A protein surface that mixes exposed prolines with charged side chains poses two problems for a binder: it must cover small, rigid nonpolar rings, and it must accommodate acids and bases lying close beside them. Such a site was the subject here, on a GNAT family acetyltransferase from Betaproteobacteria. All structures and outcomes were in silico predictions, with binding judged by a model's score for the interface and never measured.

The target sequence was: MSLLHSPSHPSAAQPPSPLRHLRVQPLRERPELIPELQAWFQAEWPGYYGPGGPGDARRDLLAYAQPDPAALPLGLVALQTDAKGSDGTERLCGFAAIKTEPFAPCPGLGPWAGAALVPQALRRQGIGLLLLQALVSEARALYRHQALHATTLFCATATSDSLMLRAGWRLRERVMHGGGEVRVYEVGVGAD

The starting design, a 63-residue minibinder, was: MSERRRLEDRFEELEEILDEWIRYGLKLVKKSGSPEALRRFLERVERVYEKFKERRRRREEER

Predicted starting complex, target first:
């Protein structure tokens, strides 16, 4: 499975709804979101996570929710509330992870940002950028606390060039994977 | 299928996942050998389960 699934094409949908507040937190704080995320993963990547596919969304999400704040893998969720927030209800609006599994075309590189997903109806509201920035911030914190020794975070994507460049990542190389070209981006998370 | 049954199925699925999350997390924390990590994880388990029970109780009262 691709390490980062890009946002969908821009839609002709209405301007963003009045969703006033976005925040990001680790999935380990919100494991009750796993059933919804499992459905998202299966719908978004049916060849990998669907029936008969090689992936196991539940197992992957449980790993992303592992309890040690100083360890990888690490899943992050983006959540929205209305401006009033009167009932305190938060809606899941995005997900992304830092993964420890190697990427076969680049076996010496890691860790990898990936499993990024923002529902199509919620795209073009900056949620993908927010999640990517939060992943980098988490990786930098892990490095500062000596829980991550790698100085670079990578992302492989076929379709997210604009997002990666806006987030300040640099194109490192292009590789062939899964019958198509994938671009590998990098960003520094340690030893500036 | 009734609306009440659909809600019960969703809570049952969530409870199964939370139980699996606890078992998985305990394996990782035990492997670390850290009593402090175990304490922190158990505190998180308690908080998550209390929120789950409260959500389920409120939904049942709405019925």
């Amino acid at each position: 499975m691709s390490l980062l699934h890009s946002p969908s094409h821009p839609s002709a949908a209405q301007p963003p709804s009045p969703l006033r507040h976005l925040r990001v937190q680790p999935l380990r704080e919100r494991p009750e979101l796993i059933p919804e995320l499992q459905a998202w993963f299966q719908a978004e990547w049916p060849g990998y996570y669907g029936p008969g596919g090689p992936g196991d969304a539940r197992r992957d999400l449980l790993a992303y929710a592992q309890p040690d704040p100083a360890a990888l893998p690490l899943g992050l969720v983006a959540l929205q509330t209305d401006a009033k927030g009167s009932d305190g209800t938060e809606r899941l609006c995005g997900f992304a992870a830092i993964k420890t599994e190697p990427f076969a075309p680049c076996p010496g590189l890691g860790p990898w940002a990936g499993a990024a997903l923002v529902p199509q109806a919620l795209r073009r509201q900056g949620i993908g950028l927010l999640l990517l920035q939060a992943l980098v911030s988490e990786a930098r914190a892990l490095y500062r606390h000596q829980a991550l020794h790698a100085t670079t975070l990578f992302c492989a994507t076929a379709t997210s060039d604009s997002l990666m460049l806006r987030a300040g990542w640099r194109l490192r190389e292009r590789v062939m994977h899964g019958g198509g070209e994938v671009r590998v981006y990098e960003v520094g998370v340690g030893a500036d | 299928m009734s609306e009440r049954r659909r809600l019960e199925d969703r809570f049952e699925e969530l409870e199964e996942i939370l139980d699996e999350w606890i078992r998985y997390g305990l394996k990782l924390v035990k492997k670390s050998g850290s009593p402090e990590a175990l304490r922190r994880f158990l505190e998180r388990v308690e908080r998550v389960y209390e929120k789950f029970k409260e959500r389920r109780r409120r939904r049942e009262e709405e019925r």

The binder's first helix lay across the target's helical residues Pro31, Glu32, Ile34, Pro35, Arg58, Leu62 and Ala65, and reached the loop carrying Gln66 and Pro67. Its second helix met the target's Arg28, Glu29, Pro31 and Pro67. Each variant was made from the current lead, initially this design, and compared with it.

The first variant, F41G, removed a phenyl ring on the second helix that rested against the target's Pro67. It underperformed in silico, and the model could not place it with confidence. Aromatic rings pack well on proline, so the substitution probably cost a well-fitted contact, and glycine may also have loosened the helix.

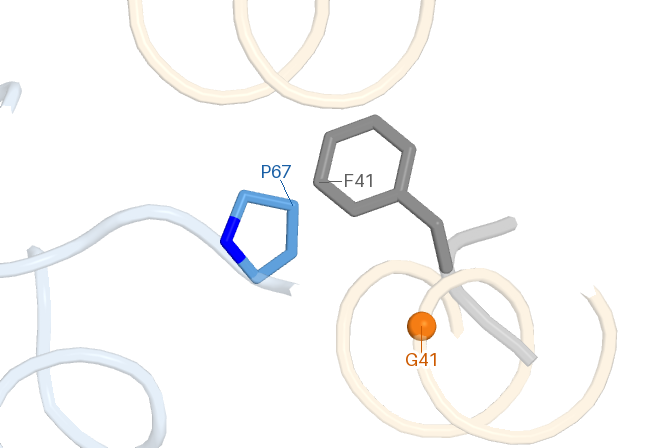
F41G is shown near the target's Pro67, with the old side chain in gray, the new one in orange and target residues in blue, as in all the close-ups. The close-ups each come from a single predicted structure, whose polar contacts are dashed; the text follows the consensus of the predictions, so the two can differ.

R55K exchanged one base for another farther along that helix, where Arg55 only grazed the target's Glu32. The score was essentially unchanged, and the lead was retained. Lys55 found no stable partner, which suggested that the original contact had contributed little.

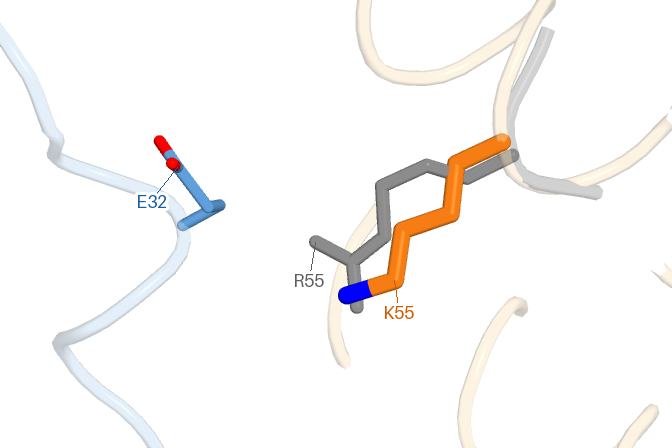
R55K is shown with the target's Glu32.

On the first helix, I17W replaced an isoleucine that packed against the target's Ile34, Pro35 and Arg58. This variant was inferior by the score and had no reliable binding pose. The indole was probably too large for the space between the two proteins.

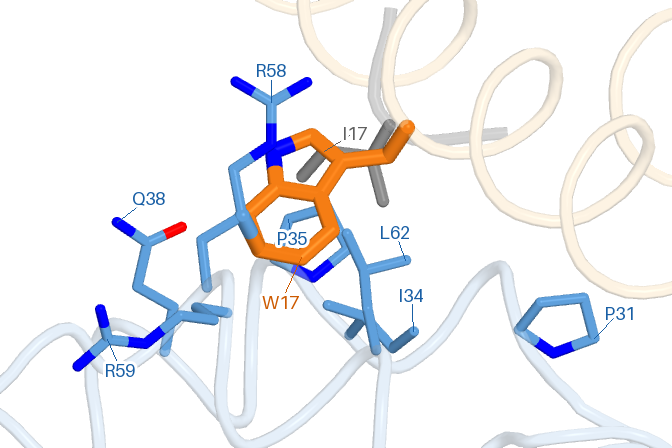
I17W is shown among target residues including Ile34, Pro35 and Arg58.

K51R altered a second-helix lysine that had no persistent contact with the target. The variant outperformed the starting design in silico and became the current lead. Arg51 formed a hydrogen bond to the backbone of the target's Glu29 and a salt bridge with Glu32, although it also approached the like charge of Arg30. The longer reach and multiple hydrogen-bond donors of arginine plausibly outweighed that repulsion.

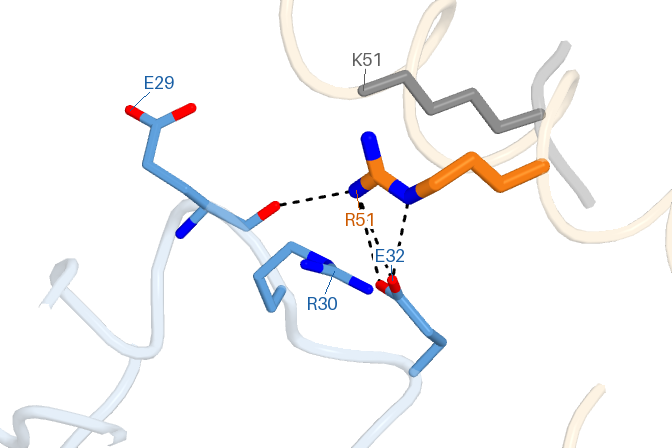
K51R is shown with the target's Glu29, Arg30 and Glu32.

I17K put a long, charged side chain in place of the isoleucine lying against the target's Ile34, Pro35 and Arg58. By the score it was far inferior to the current lead, and no dependable pose emerged. Lysine would have had to fit into a confined, largely nonpolar space while bringing a positive charge toward Arg58, and both were likely liabilities.

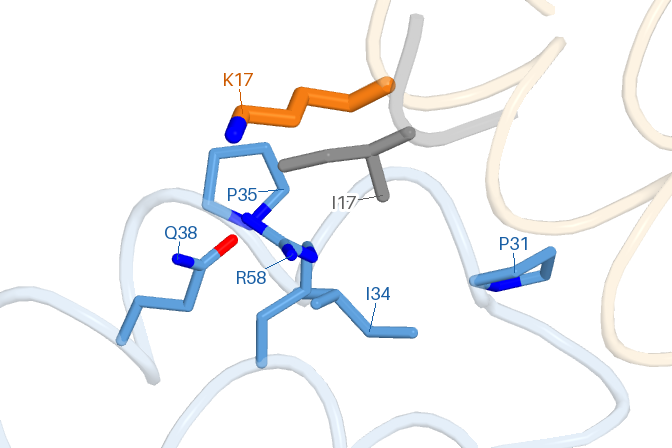
I17K is shown with the target's Pro31, Ile34, Pro35, Gln38 and Arg58.

G25L added a side chain to the first helix where glycine made only glancing contact with the target's Pro67. The variant underperformed by a wide margin in silico, and its placement was uncertain. Although leucine generally suits a helix better than glycine, the absence of a side chain here may have been what allowed the target's loop to approach.

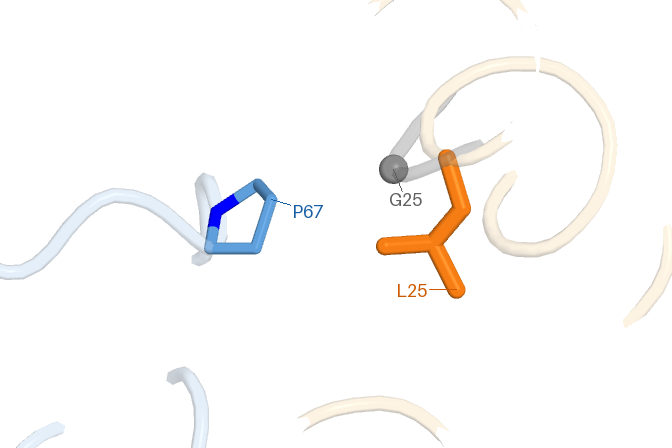
G25L is shown near the target's Pro67, with the variant overlaid on the earlier design's pose.

F41W enlarged the aromatic ring that the binder set against the target's Pro67. The result was inferior by the score. Trp41 still packed on the proline, so the contacts alone did not explain the decline. Taken with the glycine variant, it suggested that phenylalanine was close to the size this position could use.

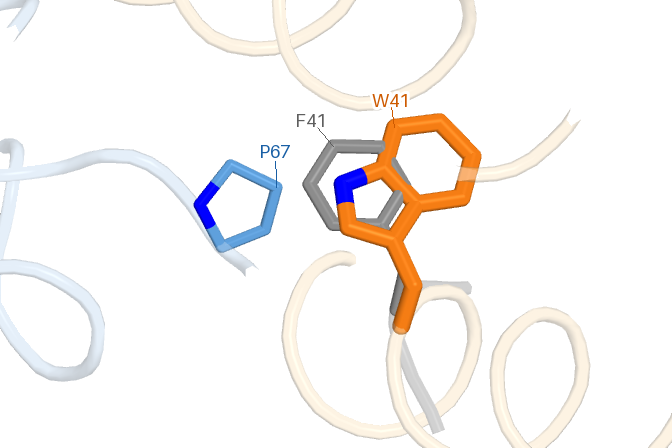
F41W is shown with the target's Pro67.

V48A trimmed a second-helix valine in contact with the target's Pro31, and the variant underperformed in silico. Ala48 still reached the proline. Elsewhere, the binder's Arg51 gained packing against the target's Glu32, while Leu18 lost it. A single methyl group presumably covered the proline ring less completely than the branched valine had.

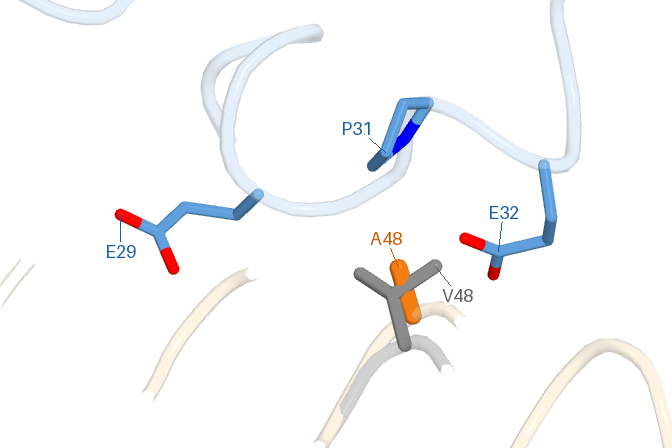
V48A is shown with the target's Glu29, Pro31 and Glu32.

E13A/E20K changed two first-helix glutamates. Glu13 had no steady partner, whereas Glu20 formed a salt bridge with the target's Arg58 and packed against Leu62. The pair proved far inferior by the score, and the model settled on no convincing pose. Charge reversal opposite Arg58 was the likelier cause, since it would turn attraction into repulsion, but neither substitution was tested alone.

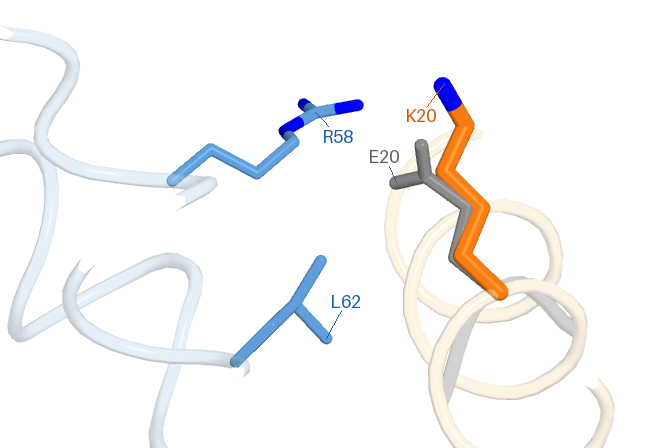
The E20K substitution is shown with the target's Arg58 and Leu62.

L18R/E20G replaced both the leucine lying on the target's Pro31 and Glu32 and the glutamate that engaged Arg58 and Leu62. This combination underperformed the current lead in silico. Arg18 held no lasting contact, and Gly20 merely brushed Leu62. Among several other shifts, the binder's Phe52 reached the target's Pro31, while Arg51 lost its hydrogen bond to the backbone of Glu29. The loss of nonpolar cover, the loss of the salt bridge, or both could have been responsible.

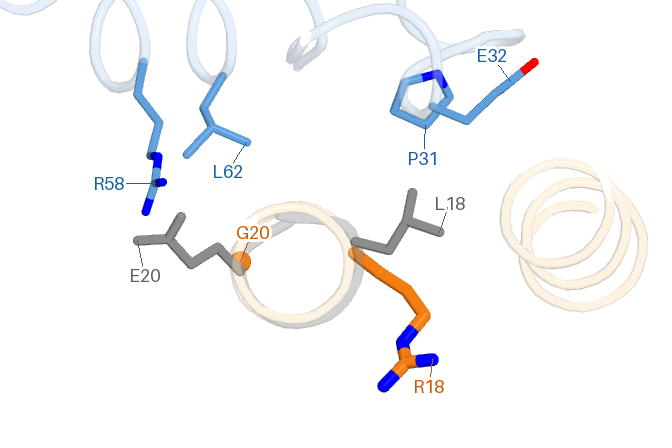
L18R/E20G is shown with the target's Pro31, Glu32, Arg58 and Leu62.

R44A truncated a second-helix arginine that packed against the target's Arg28 and Glu29, forming a salt bridge with the acid while sitting near the like charge of the base. The score placed it below the current lead. Ala44 no longer engaged the target, and the binder's Leu14 and Leu18 each lost a contact. New interactions, including a salt bridge from the binder's Arg40 to the target's Asp68, did not compensate. Arg44 thus appeared to be worth its proximity to Arg28.

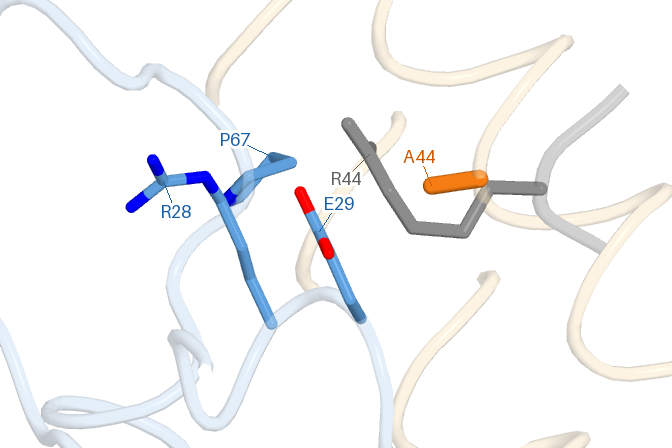
R44A is shown with the target's Arg28, Glu29 and Pro67.

I17A shortened the isoleucine packed against the target's Ile34, Pro35 and Arg58 to a methyl group. It was superior by the score and was carried forward with K51R. Ala17 touched only Pro35, while the binder's Tyr24 gained contact with the target's Ala63. Together with the tryptophan and lysine variants, this suggested a crowded position, where a small, helix-favoring residue let the first helix seat more comfortably despite making fewer contacts itself.

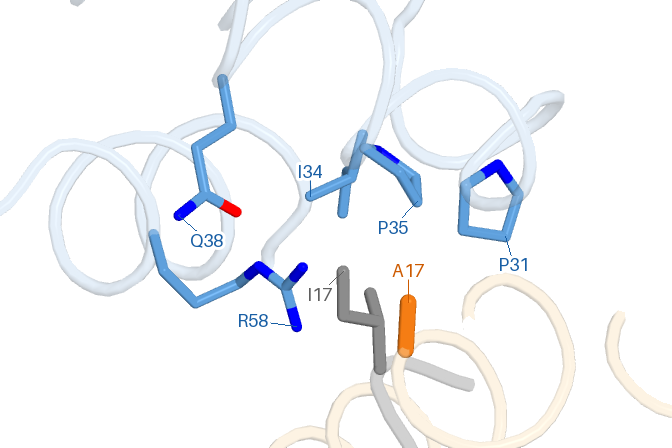
I17A is shown among target residues including Ile34, Pro35 and Arg58.

R47Y substituted an aromatic residue for a second-helix arginine that, in the current lead, formed a salt bridge with the target's Glu29. In silico, the variant underperformed severely. Tyr47 made no stable contact, and the binder also lost the packing of Leu28 on the target's Pro67, that of Arg44 on Arg28, and the hydrogen bond from Arg51 to the Glu29 backbone. The salt bridge may therefore have helped to hold neighboring interactions in register.

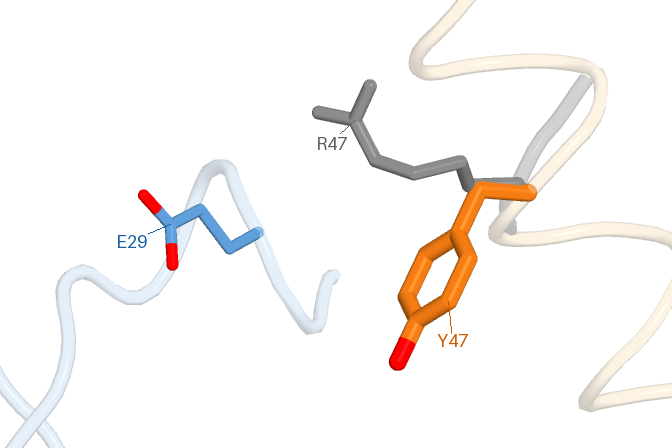
R47Y is shown with the target's Glu29.

W21F reduced a first-helix tryptophan that packed on the target's Pro31 and donated a hydrogen bond to the backbone of Ala65. The variant was markedly inferior by the score and could not be positioned reliably. Phenylalanine is aromatic but lacks both the indole NH and the second ring, so it probably could not link these two parts of the site.

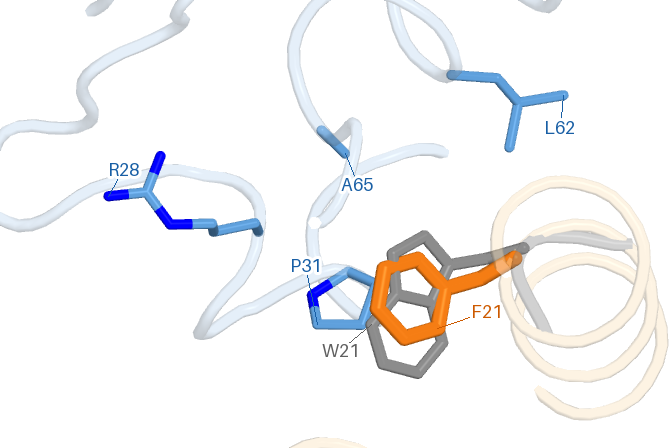
W21F is shown with the target's Arg28, Pro31, Leu62 and Ala65.

L14E introduced an acid on the first helix where leucine had packed against the target's Glu32 and Pro35. It outperformed the current lead in silico and took its place. Glu14 kept only the contact with Glu32. The binder's Trp21 gained packing on the target's Ala65, and Arg51 packed against Arg30 but lost its salt bridge to Glu32. The binder's Arg55 also drew near the like charge of Arg30, and its Leu28 left Pro67. These contacts gave no clear explanation for the gain, particularly with one acid now beside another.

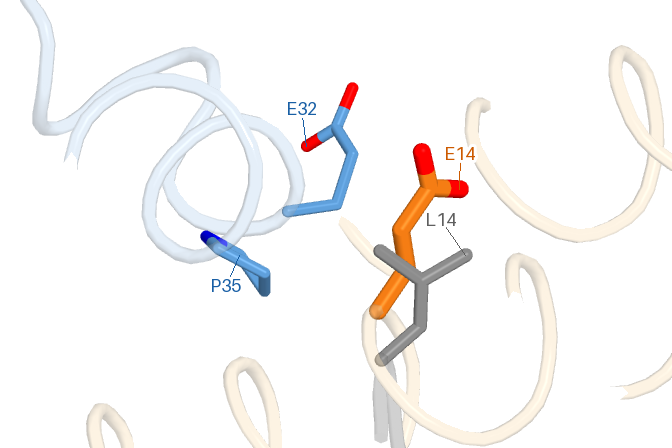
L14E is shown with the target's Glu32 and Pro35.

Y24I replaced a first-helix tyrosine that spanned the target's Leu62, Ala63 and Gln66. The variant was about level with the current lead by the score and was not adopted. Ile24 touched only Leu62, and the binder's Glu20 ceased to pack against the target's Arg58. Nonpolar contact with Leu62 may have been sufficient here, with the wider reach of tyrosine adding little.

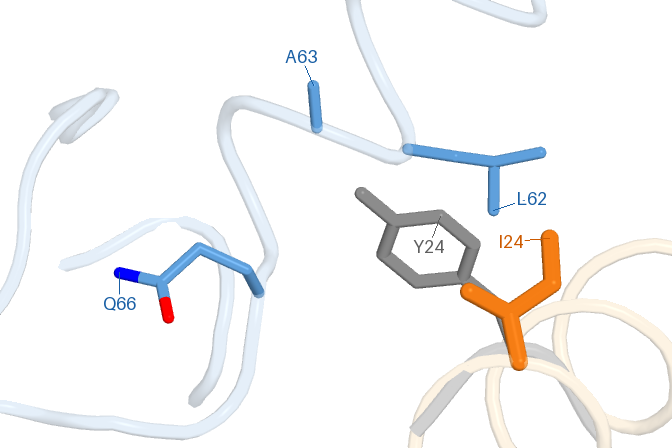
Y24I is shown with the target's Leu62, Ala63 and Gln66.

E13A/A37L combined a change to Glu13, which by then lay against the target's Pro35, with one to Ala37, a second-helix residue without a steady target contact. The pair was superior by the score, and both substitutions were kept. Ala13 preserved the contact with Pro35, Leu37 packed against the target's Asp68, and the binder's Leu28 returned to Pro67. Arg51 and Arg55 of the binder eased away from the target's Arg30, although Arg55 also lost a salt bridge with Glu32. Added cover of the loop may have helped, but the gain could not be assigned to either substitution. The tolerance of Ala13 here was consistent with E20K having caused the earlier decline of E13A/E20K.

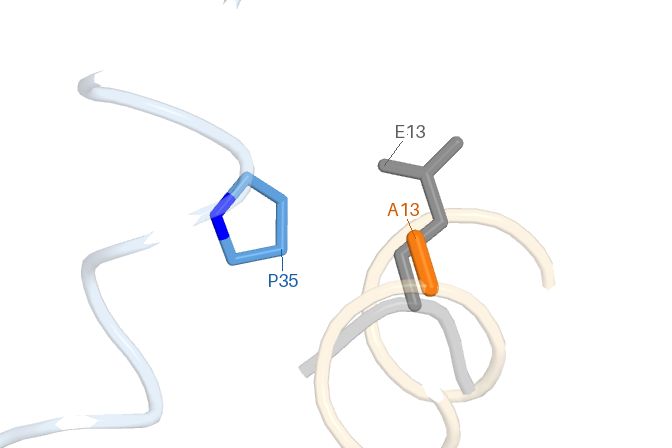
The E13A substitution is shown with the target's Pro35.

This variant was the best design overall. It carried E13A/L14E/I17A/A37L/K51R, far outperformed the starting design in silico, and had a confidently predicted interface.

Its sequence was: MSERRRLEDRFEAEEEALDEWIRYGLKLVKKSGSPELLRRFLERVERVYERFKERRRRREEER

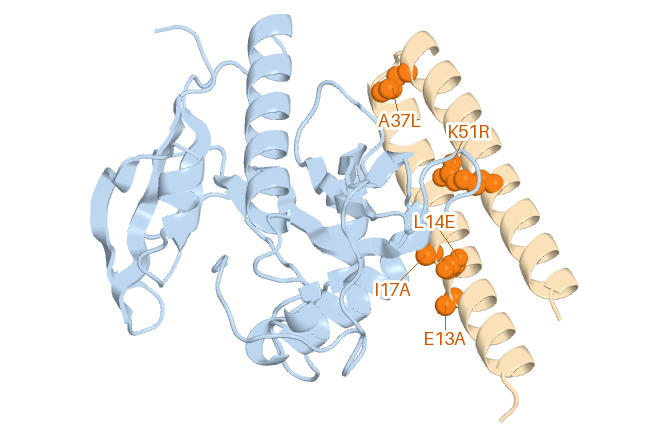
The whole final complex is shown with the target in pale blue, the binder in pale orange and the side chains that differ from the start as orange spheres.

Overall, the predictions favored closely fitted nonpolar cover for the target's prolines. Pro31 was met by the binder's Leu18, Trp21 and Val48, with tryptophan also supplying the hydrogen bond to the backbone of Ala65. Pro67 was met by Leu28, Val29 and Phe41, with glycine preferred to leucine at position 25. Opposite the target's Pro35, a small side chain was favored at binder position 17, and alanine was accommodated at 13. Position 24 accepted either tyrosine or isoleucine, and leucine at 37 extended the interface to the target's Asp68, though its own contribution was not isolated.

Among the charged groups, the predictions favored arginines at binder positions 44, 47 and 51 around the side chain and backbone of the target's Glu29, and, on the evidence of paired substitutions, an acid at 20 facing Arg58. Glutamate was preferred to leucine at 14 for reasons that remained unclear, while position 55 took either arginine or lysine. The changes to avoid, by these predictions, were bulk or positive charge at 17, a large side chain at 25, a smaller one at 21 or 48, a large departure from the size of phenylalanine at 41, and removal of the charges paired with the target's Glu29 and Arg58.